# Mutating an antibody Fv against a YCII-related domain

The target was a YCII-related domain-containing protein from Actinomycetes.

Target sequence: MAIFAVEYNYVTDRDEEMAQVRPTHRAFNGELAEQGKLIAAGPYVGTHDALIVVRAESAEAALELLESDPFNQAGFIAKRTPRQWNPVIGQIEA

Starting Fv: VH: EVQLVQSGAEVKKPGESLKISCKGSGYTDDFTWVAWVRQMPGKGLEWMGMIFLAINLARYSPSFQGQVTISADKSITTAYLQWSSLKASDTAMYYCARMETHYGKFFFYWGQGTLVTVSS VL: DIVMTQTPLSSPVTLGQPASISCRSSQSFDDLDRRNRFSWLQQRPGQPPRLLIYKRSRRASGVPDRFSGSGAGTDFTLKISRVEAEDVGVYYCMQSYAPPYTFGGGTKVEIK

Predicted structure:
Amino acid sequence: MAIFAVEYNYVTDRDEEMAQVRPTHRAFNGELAEQGKLIAAGPYVGTHDALIVVRAESAEAALELLESDPFNQAGFIAKRTPRQWNPVIGQIEA
Amino acid sequence: EVQLVQSGAEVKKPGESLKISCKGSGYTDDFTWVAWVRQMPGKGLEWMGMIFLAINLARYSPSFQGQVTISADKSITTAYLQWSSLKASDTAMYYCARMETHYGKFFFYWGQGTLVTVSS
Amino acid sequence: DIVMTQTPLSSPVTLGQPASISCRSSQSFDDLDRRNRFSWLQQRPGQPPRLLIYKRSRRASGVPDRFSGSGAGTDFTLKISRVEAEDVGVYYCMQSYAPPYTFGGGTKVEIK
Repeated sequence: MAIFAVEYNYVTDRDEEMAQVRPTHRAFNGELAEQGKLIAAGPYVGTHDALIVVRAESAEAALELLESDPFNQAGFIAKRTPRQWNPVIGQIEA
Repeated sequence: EVQLVQSGAEVKKPGESLKISCKGSGYTDDFTWVAWVRQMPGKGLEWMGMIFLAINLARYSPSFQGQVTISADKSITTAYLQWSSLKASDTAMYYCARMETHYGKFFFYWGQGTLVTVSS
Repeated sequence: DIVMTQTPLSSPVTLGQPASISCRSSQSFDDLDRRNRFSWLQQRPGQPPRLLIYKRSRRASGVPDRFSGSGAGTDFTLKISRVEAEDVGVYYCMQSYAPPYTFGGGTKVEIK
């Protein structure tokens, strides 16, 4: 298991629809967190972007873990970019 | 197993209203979208739009925006496709589908289709 | 809208011989996520479509190994190594890069 930082770039013209779906999107993330698969998730303040930090075997596995996110299925996420992250300092352990 | 069961074939006249249904069974998923796809006689497939069942939120292809209404009843896991005034050009097979893939599990399922015939 | 163009329109094939179907998209993406948002569907006569290949090259559950998908960029190929009678039908490529999701025009495979 490795840690992946997955950046979401949201579409910029669907704010009202996204707000309606956001509680279910957060519930999806919460289920992954309860399973120990999602470490942290949140928006970049003042942007149409978010960071999702997950445990996965690969960048492709990280994307697949997040594929059923209601935001992804709805086409609200224009791009998802996974990067392997090695947290050497702080409270998050690999 | 997930199944999508659609309502039966319809024969209608131009100007009449119609609402057809797509009921999901065998697996309930709070995080799912159901798509509607049109297939005109002898033609290919066209994505019409989709509905998030949990909150009855529809999204439309630009080609179908304002032409149909997509709705849902979460309590019976059912999506609907609706016309207020049918045209002869609405004659087609209509499918519902779950248009997603999931690693290690596959959720891409199609209904059996509903034939809608609109003629005088 | 992303346009998906299939060739040929019709592919009559002798039983037991290979078939090859091409699909070209009007746009492409090279990132790990979007490059994989490409599928093939099969529609047998009188039946609804079914998923055949997803993520460009992965066979859906229950799909025989005589079906293979490949491609990169804008160009994708579905191959049937040995066509059987049950393979008769229409094959569609599909993009799921962005709404509106779009299909190719279809390729009819038939036994000659």

The site was mostly helical, including Glu17 to Val21 and much of Ala59 to Ala74, with loop residues such as Arg14 and Phe76 and strand residues from Ala78 to Pro82.

Antibody residues are marked heavy or light, and all others belong to the target. Numbering is sequential along each chain. All structures were predicted, and every binding outcome was computed from them rather than measured.

## Light Asp31 to Tyr and Arg34 to Phe

Light Asp31 grazed Lys79, and light Arg34 had no steady partner. With both mutations in place, predicted affinity was lower. Light Tyr31 rested against Lys79, but light Asp33 lost its packing with Arg80, which may have outweighed the gain.

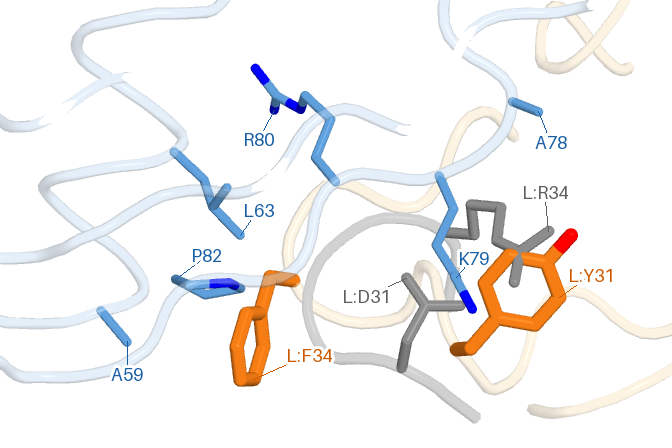
Light Asp31 to Tyr and Arg34 to Phe near target Lys79 and Arg80, with old side chains gray, new ones orange and target residues blue. Here and below, any dashes link polar atoms that lie close in one sampled model; the text follows the consensus of the predictions, so the two can differ.

## Heavy Trp33 to Phe, Arg59 to Val and Tyr103 to Lys; light Pro99 to Thr

Heavy Trp33 covered Gln73 and Ala74, heavy Arg59 hydrogen-bonded to the Ala74 backbone, and heavy Tyr103 brushed Glu67. Light Pro99 had no lasting contact. The model indicated a weaker interface. The pose shifted and light Thr99 bonded to Arg14, but the hold on Ala74 loosened, a plausible cost.

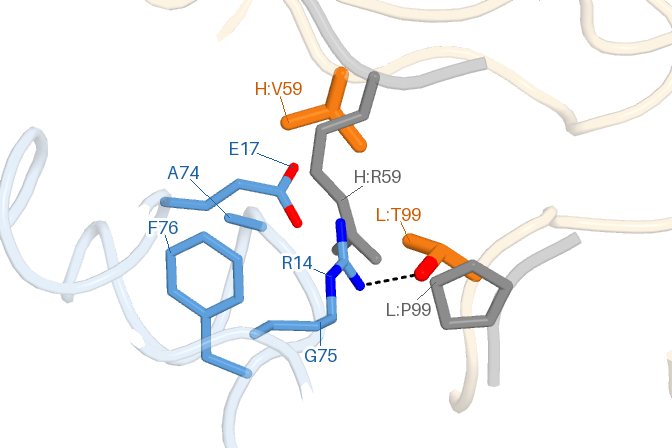
Heavy Arg59 to Val and light Pro99 to Thr near target Arg14 and Ala74.

## Heavy Phe31 to Leu and Tyr103 to Ile; light Leu32 to Ile

Heavy Phe31 lay against Thr24 and Pro70, heavy Tyr103 grazed Glu67, and light Leu32 met Pro82. The modelled variant appeared to bind more strongly and became the best design so far. Heavy Leu31 kept both partners, light Ile32 added Leu63, and the heavy Thr101 backbone bonded to Gln73. Either addition may have helped.

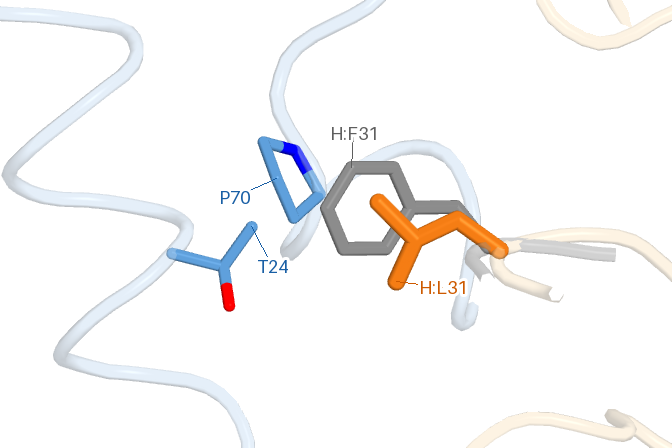
Heavy Phe31 to Leu by target Thr24 and Pro70, with the old binder laid onto the new pose.

## Heavy Leu31 to Lys, Leu57 to Tyr and His102 to Thr

Heavy Leu31 touched Thr24 and Pro70, heavy Leu57 met Phe76, and heavy His102 hydrogen-bonded to Ser68. Once mutated, the Fv became a weaker predicted binder. Heavy Tyr57 added Glu17 and Val21, apparently too little to offset the packing and hydrogen bond lost at the other two positions.

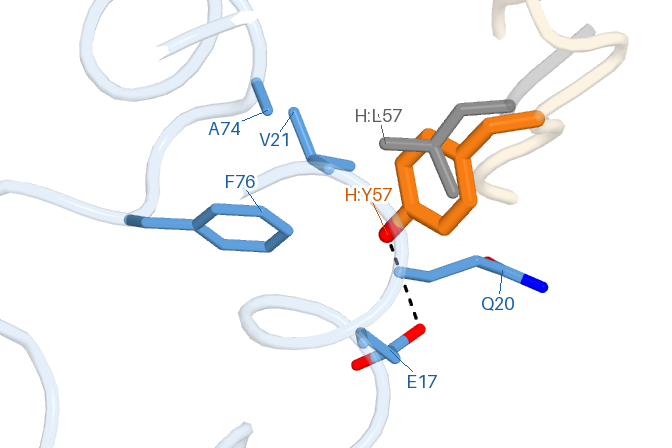
Heavy Leu57 to Tyr by target Glu17, Val21 and Phe76, with the old binder laid onto the new pose.

## Heavy Phe52 to Asn, Leu57 to Asp and Gly104 to Lys; light Ile32 to Asn

Heavy Phe52 packed against Gln73 and Ala74, heavy Leu57 against Phe76, and light Ile32 against Leu63 and Pro82. Heavy Gly104 skimmed Glu67. In the prediction, this variant fell far below the best design so far. No reliable pose emerged, possibly because three hydrophobic contact residues turned polar together.

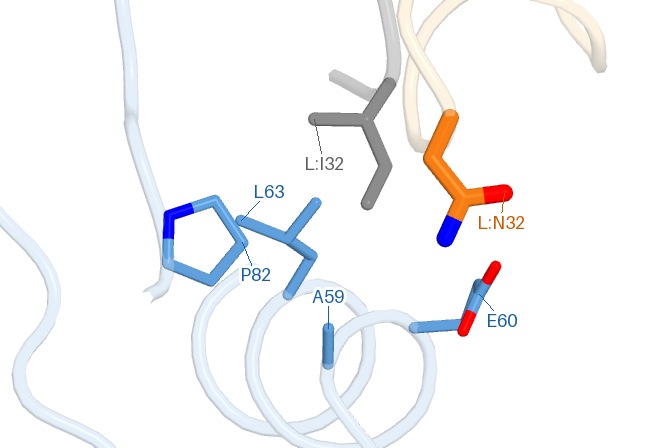
Light Ile32 to Asn by target Leu63 and Pro82, with the variant laid onto the earlier pose.

## Heavy Ile55 to Met and Leu57 to Gly

Heavy Ile55 sat against Glu17, Gln20 and Val21, and heavy Leu57 against Phe76. The variant showed greatly reduced predicted binding and could not be placed with confidence. Flexible methionine and the loss of a side chain may have left this patch unsupported.

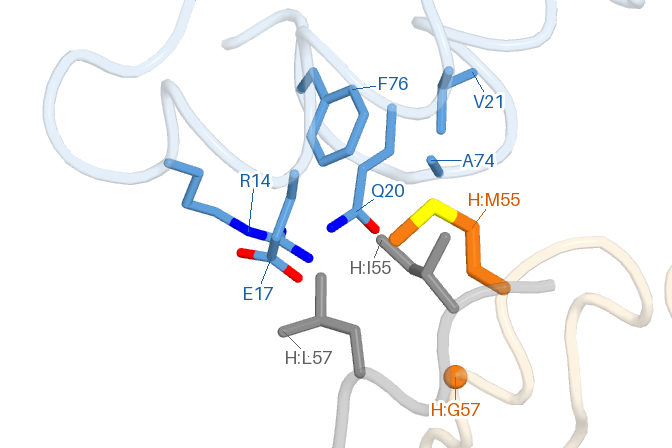
Heavy Ile55 to Met and Leu57 to Gly near target Glu17, Val21 and Phe76.

## Heavy Trp33 to Gln, Phe52 to Leu and Gly104 to Tyr

Heavy Trp33 and heavy Phe52 both engaged Gln73 and Ala74, while heavy Gly104 grazed Glu67. With these mutations, computed affinity was much lower. Heavy Tyr104 reached Glu60 and Glu64, but heavy Gln33 lacked the Ala74 packing and heavy Ile55 lost Glu17 and Gln20. The two original rings may have helped seat the heavy chain.

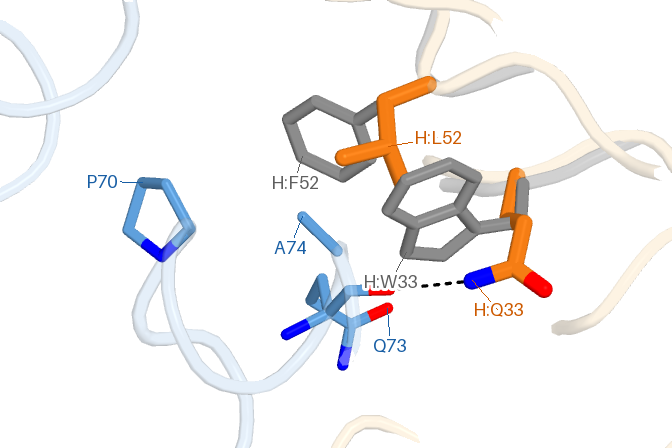
Heavy Phe52 to Leu and Trp33 to Gln by target Gln73 and Ala74, with the old binder laid onto the new pose.

## Heavy Leu31 to Gln, Phe52 to Ile and Ile55 to Leu; light Asp33 to Gly

The three heavy residues covered the patches around Pro70, Ala74 and Val21, respectively, and light Asp33 formed a salt bridge with Arg80. The model pointed to a much weaker interface. Without a dependable pose, the contacts could not explain why.

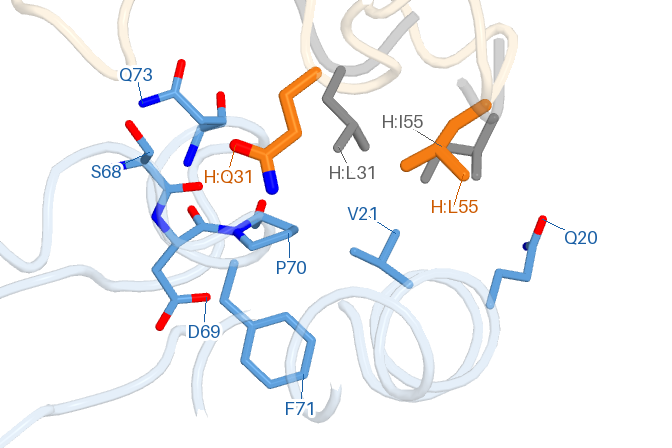
Heavy Ile55 to Leu and Leu31 to Gln by target Val21 and Pro70, with the variant laid onto the earlier pose.

## Heavy Phe52 to Val and Lys105 to His

Heavy Phe52 spanned Gln73 and Ala74, and heavy Lys105 hydrogen-bonded to the Asn72 backbone. The modelled variant seemed a far weaker binder. Heavy Val52 reached only Ala74 and heavy His105 lost the bond, suggesting a looser grip on this helix.

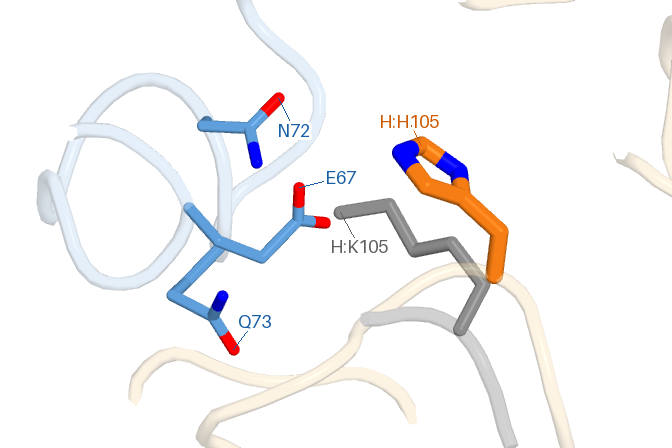
Heavy Lys105 to His near target Glu67 and Asn72.

## Heavy Arg59 to Glu and Lys105 to Phe

Heavy Arg59 now had no steady partner, while heavy Lys105 bonded to the Asn72 backbone. Once mutated, the Fv became a tighter predicted binder, and both mutations were carried forward. Heavy Phe105 packed against Asn72. Heavy Glu59 only grazed Arg14, though its negative charge may have suited that neighbour.

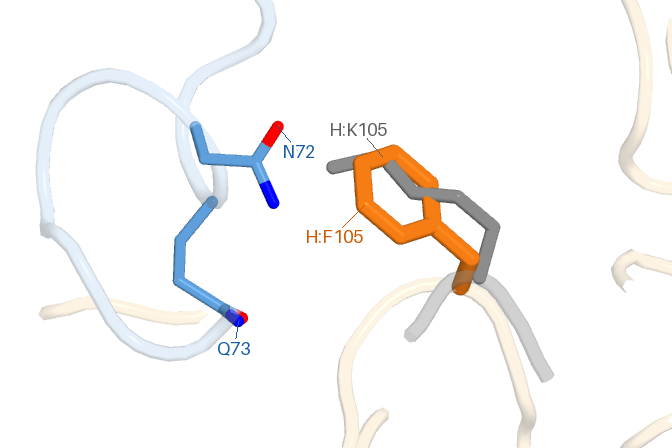
Heavy Lys105 to Phe beside target Asn72 and Gln73.

## Light Arg34 to Gln and Lys55 to Ile

Light Arg34 brushed Ala78, and light Lys55 formed salt bridges with Glu64 and Glu67. The variant was predicted to underperform the best design so far. Both bridges vanished, as did one from light Arg35 to Glu60, suggesting that this acidic face needed positive partners.

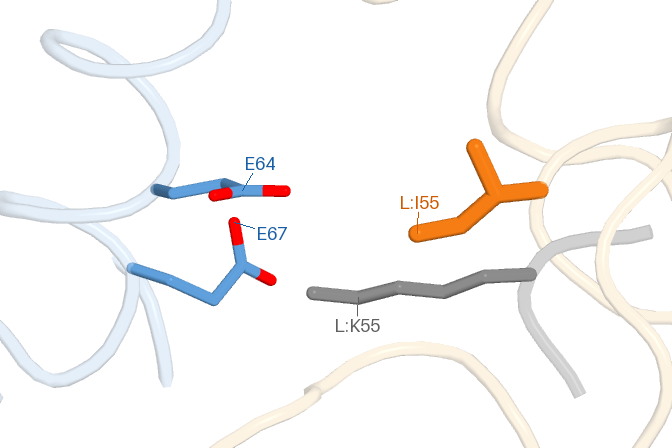
Light Lys55 to Ile near target Glu64 and Glu67.

## Heavy Leu57 to Glu and Gly104 to Tyr

Heavy Leu57 touched Arg14, Glu17 and Phe76, while heavy Gly104 skimmed Glu67 and Gln73. The variant showed sharply reduced computed binding. Heavy Glu57 gained a salt bridge with Arg14 but lost Phe76 and sat near Glu17, which probably repelled it. Heavy Tyr104 packed against Glu67 and Gln73.

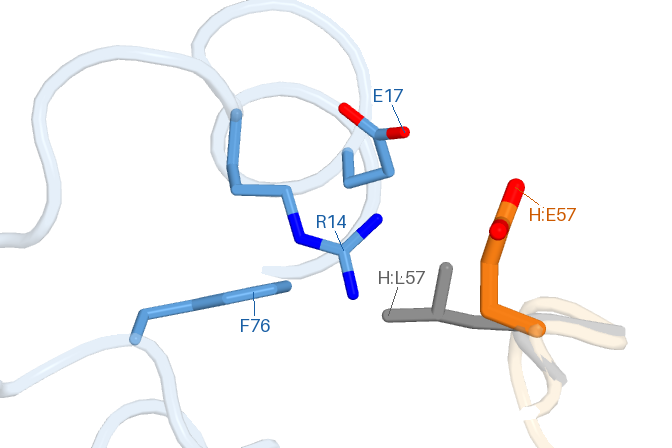
Heavy Leu57 to Glu among target Arg14, Glu17 and Phe76.

## Heavy Phe52 to Thr and Phe105 to Trp

Heavy Phe52 lay on Gln73 and Ala74, and heavy Phe105 on Asn72. With both replaced, expected affinity was lower. Heavy Trp105 kept its partner whereas heavy Thr52 lost both, making the latter the likelier cause.

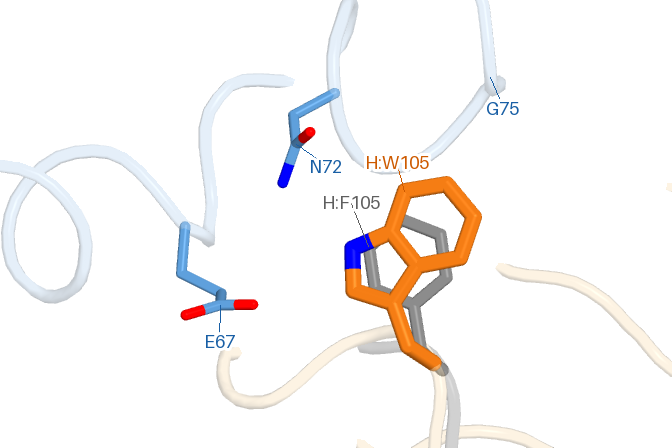
Heavy Phe105 to Trp near target Asn72 and Gly75.

## Heavy Leu31 to Tyr, Phe52 to Trp, Gly104 to His and Phe105 to Leu

Heavy Leu31 met Thr24 and Pro70, heavy Phe52 met Gln73 and Ala74, and heavy Phe105 met Asn72. Heavy Gly104 grazed Glu67 and Gln73. The model indicated a greatly weakened interface. Heavy His104 gained hydrogen bonds, but the pose shifted, heavy Trp52 moved to Val21, Thr24 and Pro70, and heavy Leu105 lost Asn72. The added bulk may have displaced the Fv.

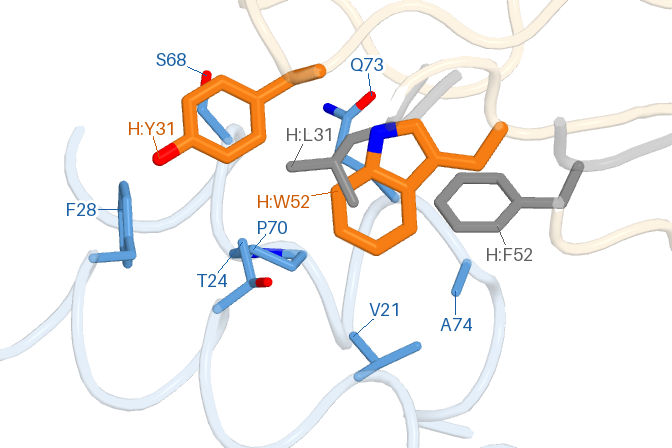
Heavy Phe52 to Trp and Leu31 to Tyr near target Val21, Thr24 and Pro70.

## Heavy Glu100 to His, Thr101 to Pro and Phe105 to Lys; light Asp31 to Arg

Heavy Glu100 brushed Gln73, to which the heavy Thr101 backbone bonded. Heavy Phe105 touched Asn72, and light Asp31 grazed Lys79. The modelled variant appeared stronger and became the best design so far.

Heavy His100 hydrogen-bonded to Gln73, and heavy His102 to Asn72 and Gln73. Light Arg31 bonded to the Ala78 backbone and lay along Lys79. Heavy Pro101 and heavy Lys105 made no steady contact, though proline may have shaped the loop.

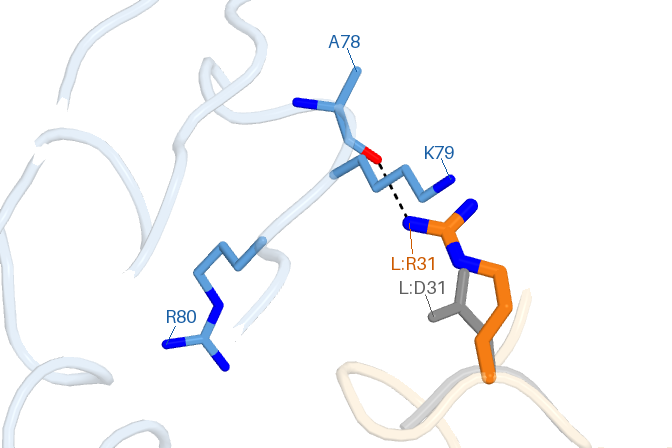
Light Asp31 to Arg beside target Ala78 and Lys79.

## Heavy His100 to Gln and Gly104 to Lys; light Arg31 to Gln

Heavy His100 bonded to Gln73 and light Arg31 to Ala78, while heavy Gly104 skimmed Glu67. Once mutated, the Fv became a much weaker predicted binder. Both bonds disappeared, along with those from heavy His102 to Asn72 and Gln73, suggesting that this network mattered.

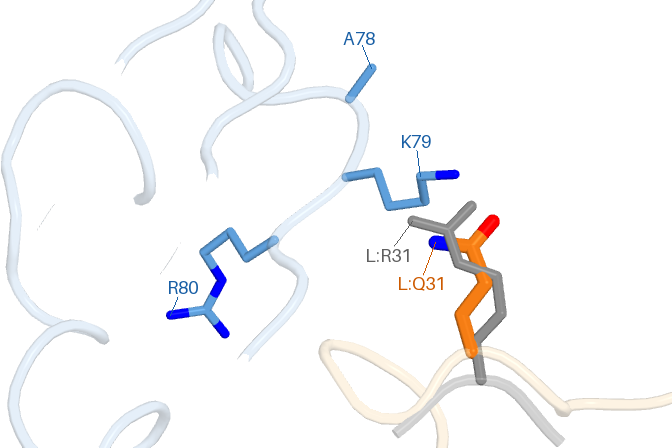
Light Arg31 to Gln beside target Ala78 and Lys79.

## Heavy Leu57 to Phe and Ile103 to Leu; light Ile32 to Leu

Heavy Leu57 touched Arg14 and Phe76, heavy Ile103 touched Glu67 and Gln73, and light Ile32 sat among Glu60, Leu63 and Pro82. The variant trailed the best design so far in predicted binding. All these contacts survived and heavy Phe57 added Glu17, so the contacts did not explain the result.

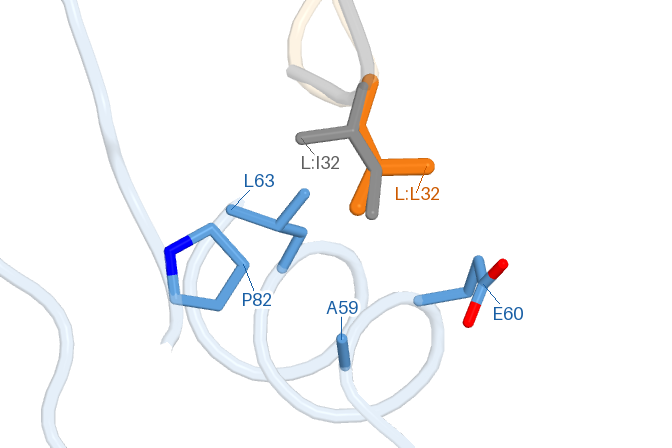
Light Ile32 to Leu among target Glu60, Leu63 and Pro82.

## The resulting design

The overall best carried heavy Phe31 to Leu, Arg59 to Glu, Glu100 to His, Thr101 to Pro and Tyr103 to Ile, plus light Asp31 to Arg and Leu32 to Ile. Heavy position 105 had returned to lysine. Its interface was confidently modelled, and its predicted binding far exceeded that of the starting Fv.

Final Fv: VH: EVQLVQSGAEVKKPGESLKISCKGSGYTDDLTWVAWVRQMPGKGLEWMGMIFLAINLAEYSPSFQGQVTISADKSITTAYLQWSSLKASDTAMYYCARMHPHIGKFFFYWGQGTLVTVSS VL: DIVMTQTPLSSPVTLGQPASISCRSSQSFDRIDRRNRFSWLQQRPGQPPRLLIYKRSRRASGVPDRFSGSGAGTDFTLKISRVEAEDVGVYYCMQSYAPPYTFGGGTKVEIK

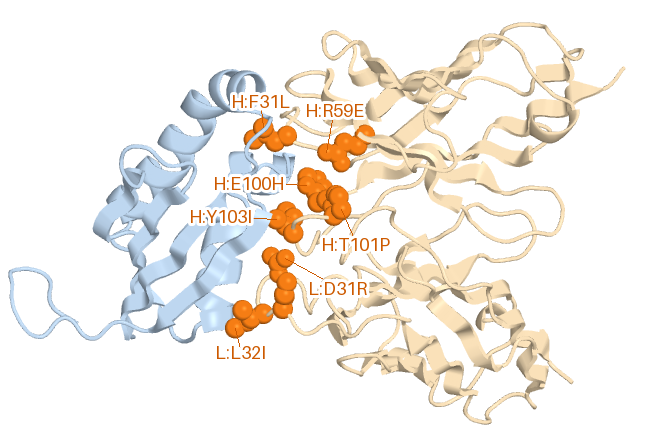
The final complex, with the target pale blue, the binder pale orange and side chains that differ from the start as orange spheres.

## What the predictions favored

Mutations always came in groups, so preferences at single positions remain inferences. Around Asn72 to Ala74, the predictions favored aromatic packing from heavy Trp33 and heavy Phe52, with hydrogen bonds from heavy His100 and heavy His102. Branched aliphatic side chains suited the surrounding patches: heavy Leu31 on Pro70, heavy Ile55 on Val21, heavy Leu57 on Phe76, heavy Ile103 on Glu67 and Gln73, and light Ile32 on Leu63 and Pro82.

The acidic face of Glu60, Glu64 and Glu67 was matched by positive light Arg35, light Lys55 and light Arg58. The strand backbone offered hydrogen bonds to light Arg31, light Asp33 and light Arg34.

The predictions argued against replacing heavy Trp33, Phe52, Ile55 or Leu57, even with similar residues, against adding a side chain at heavy Gly104, and against removing the charge of light Lys55.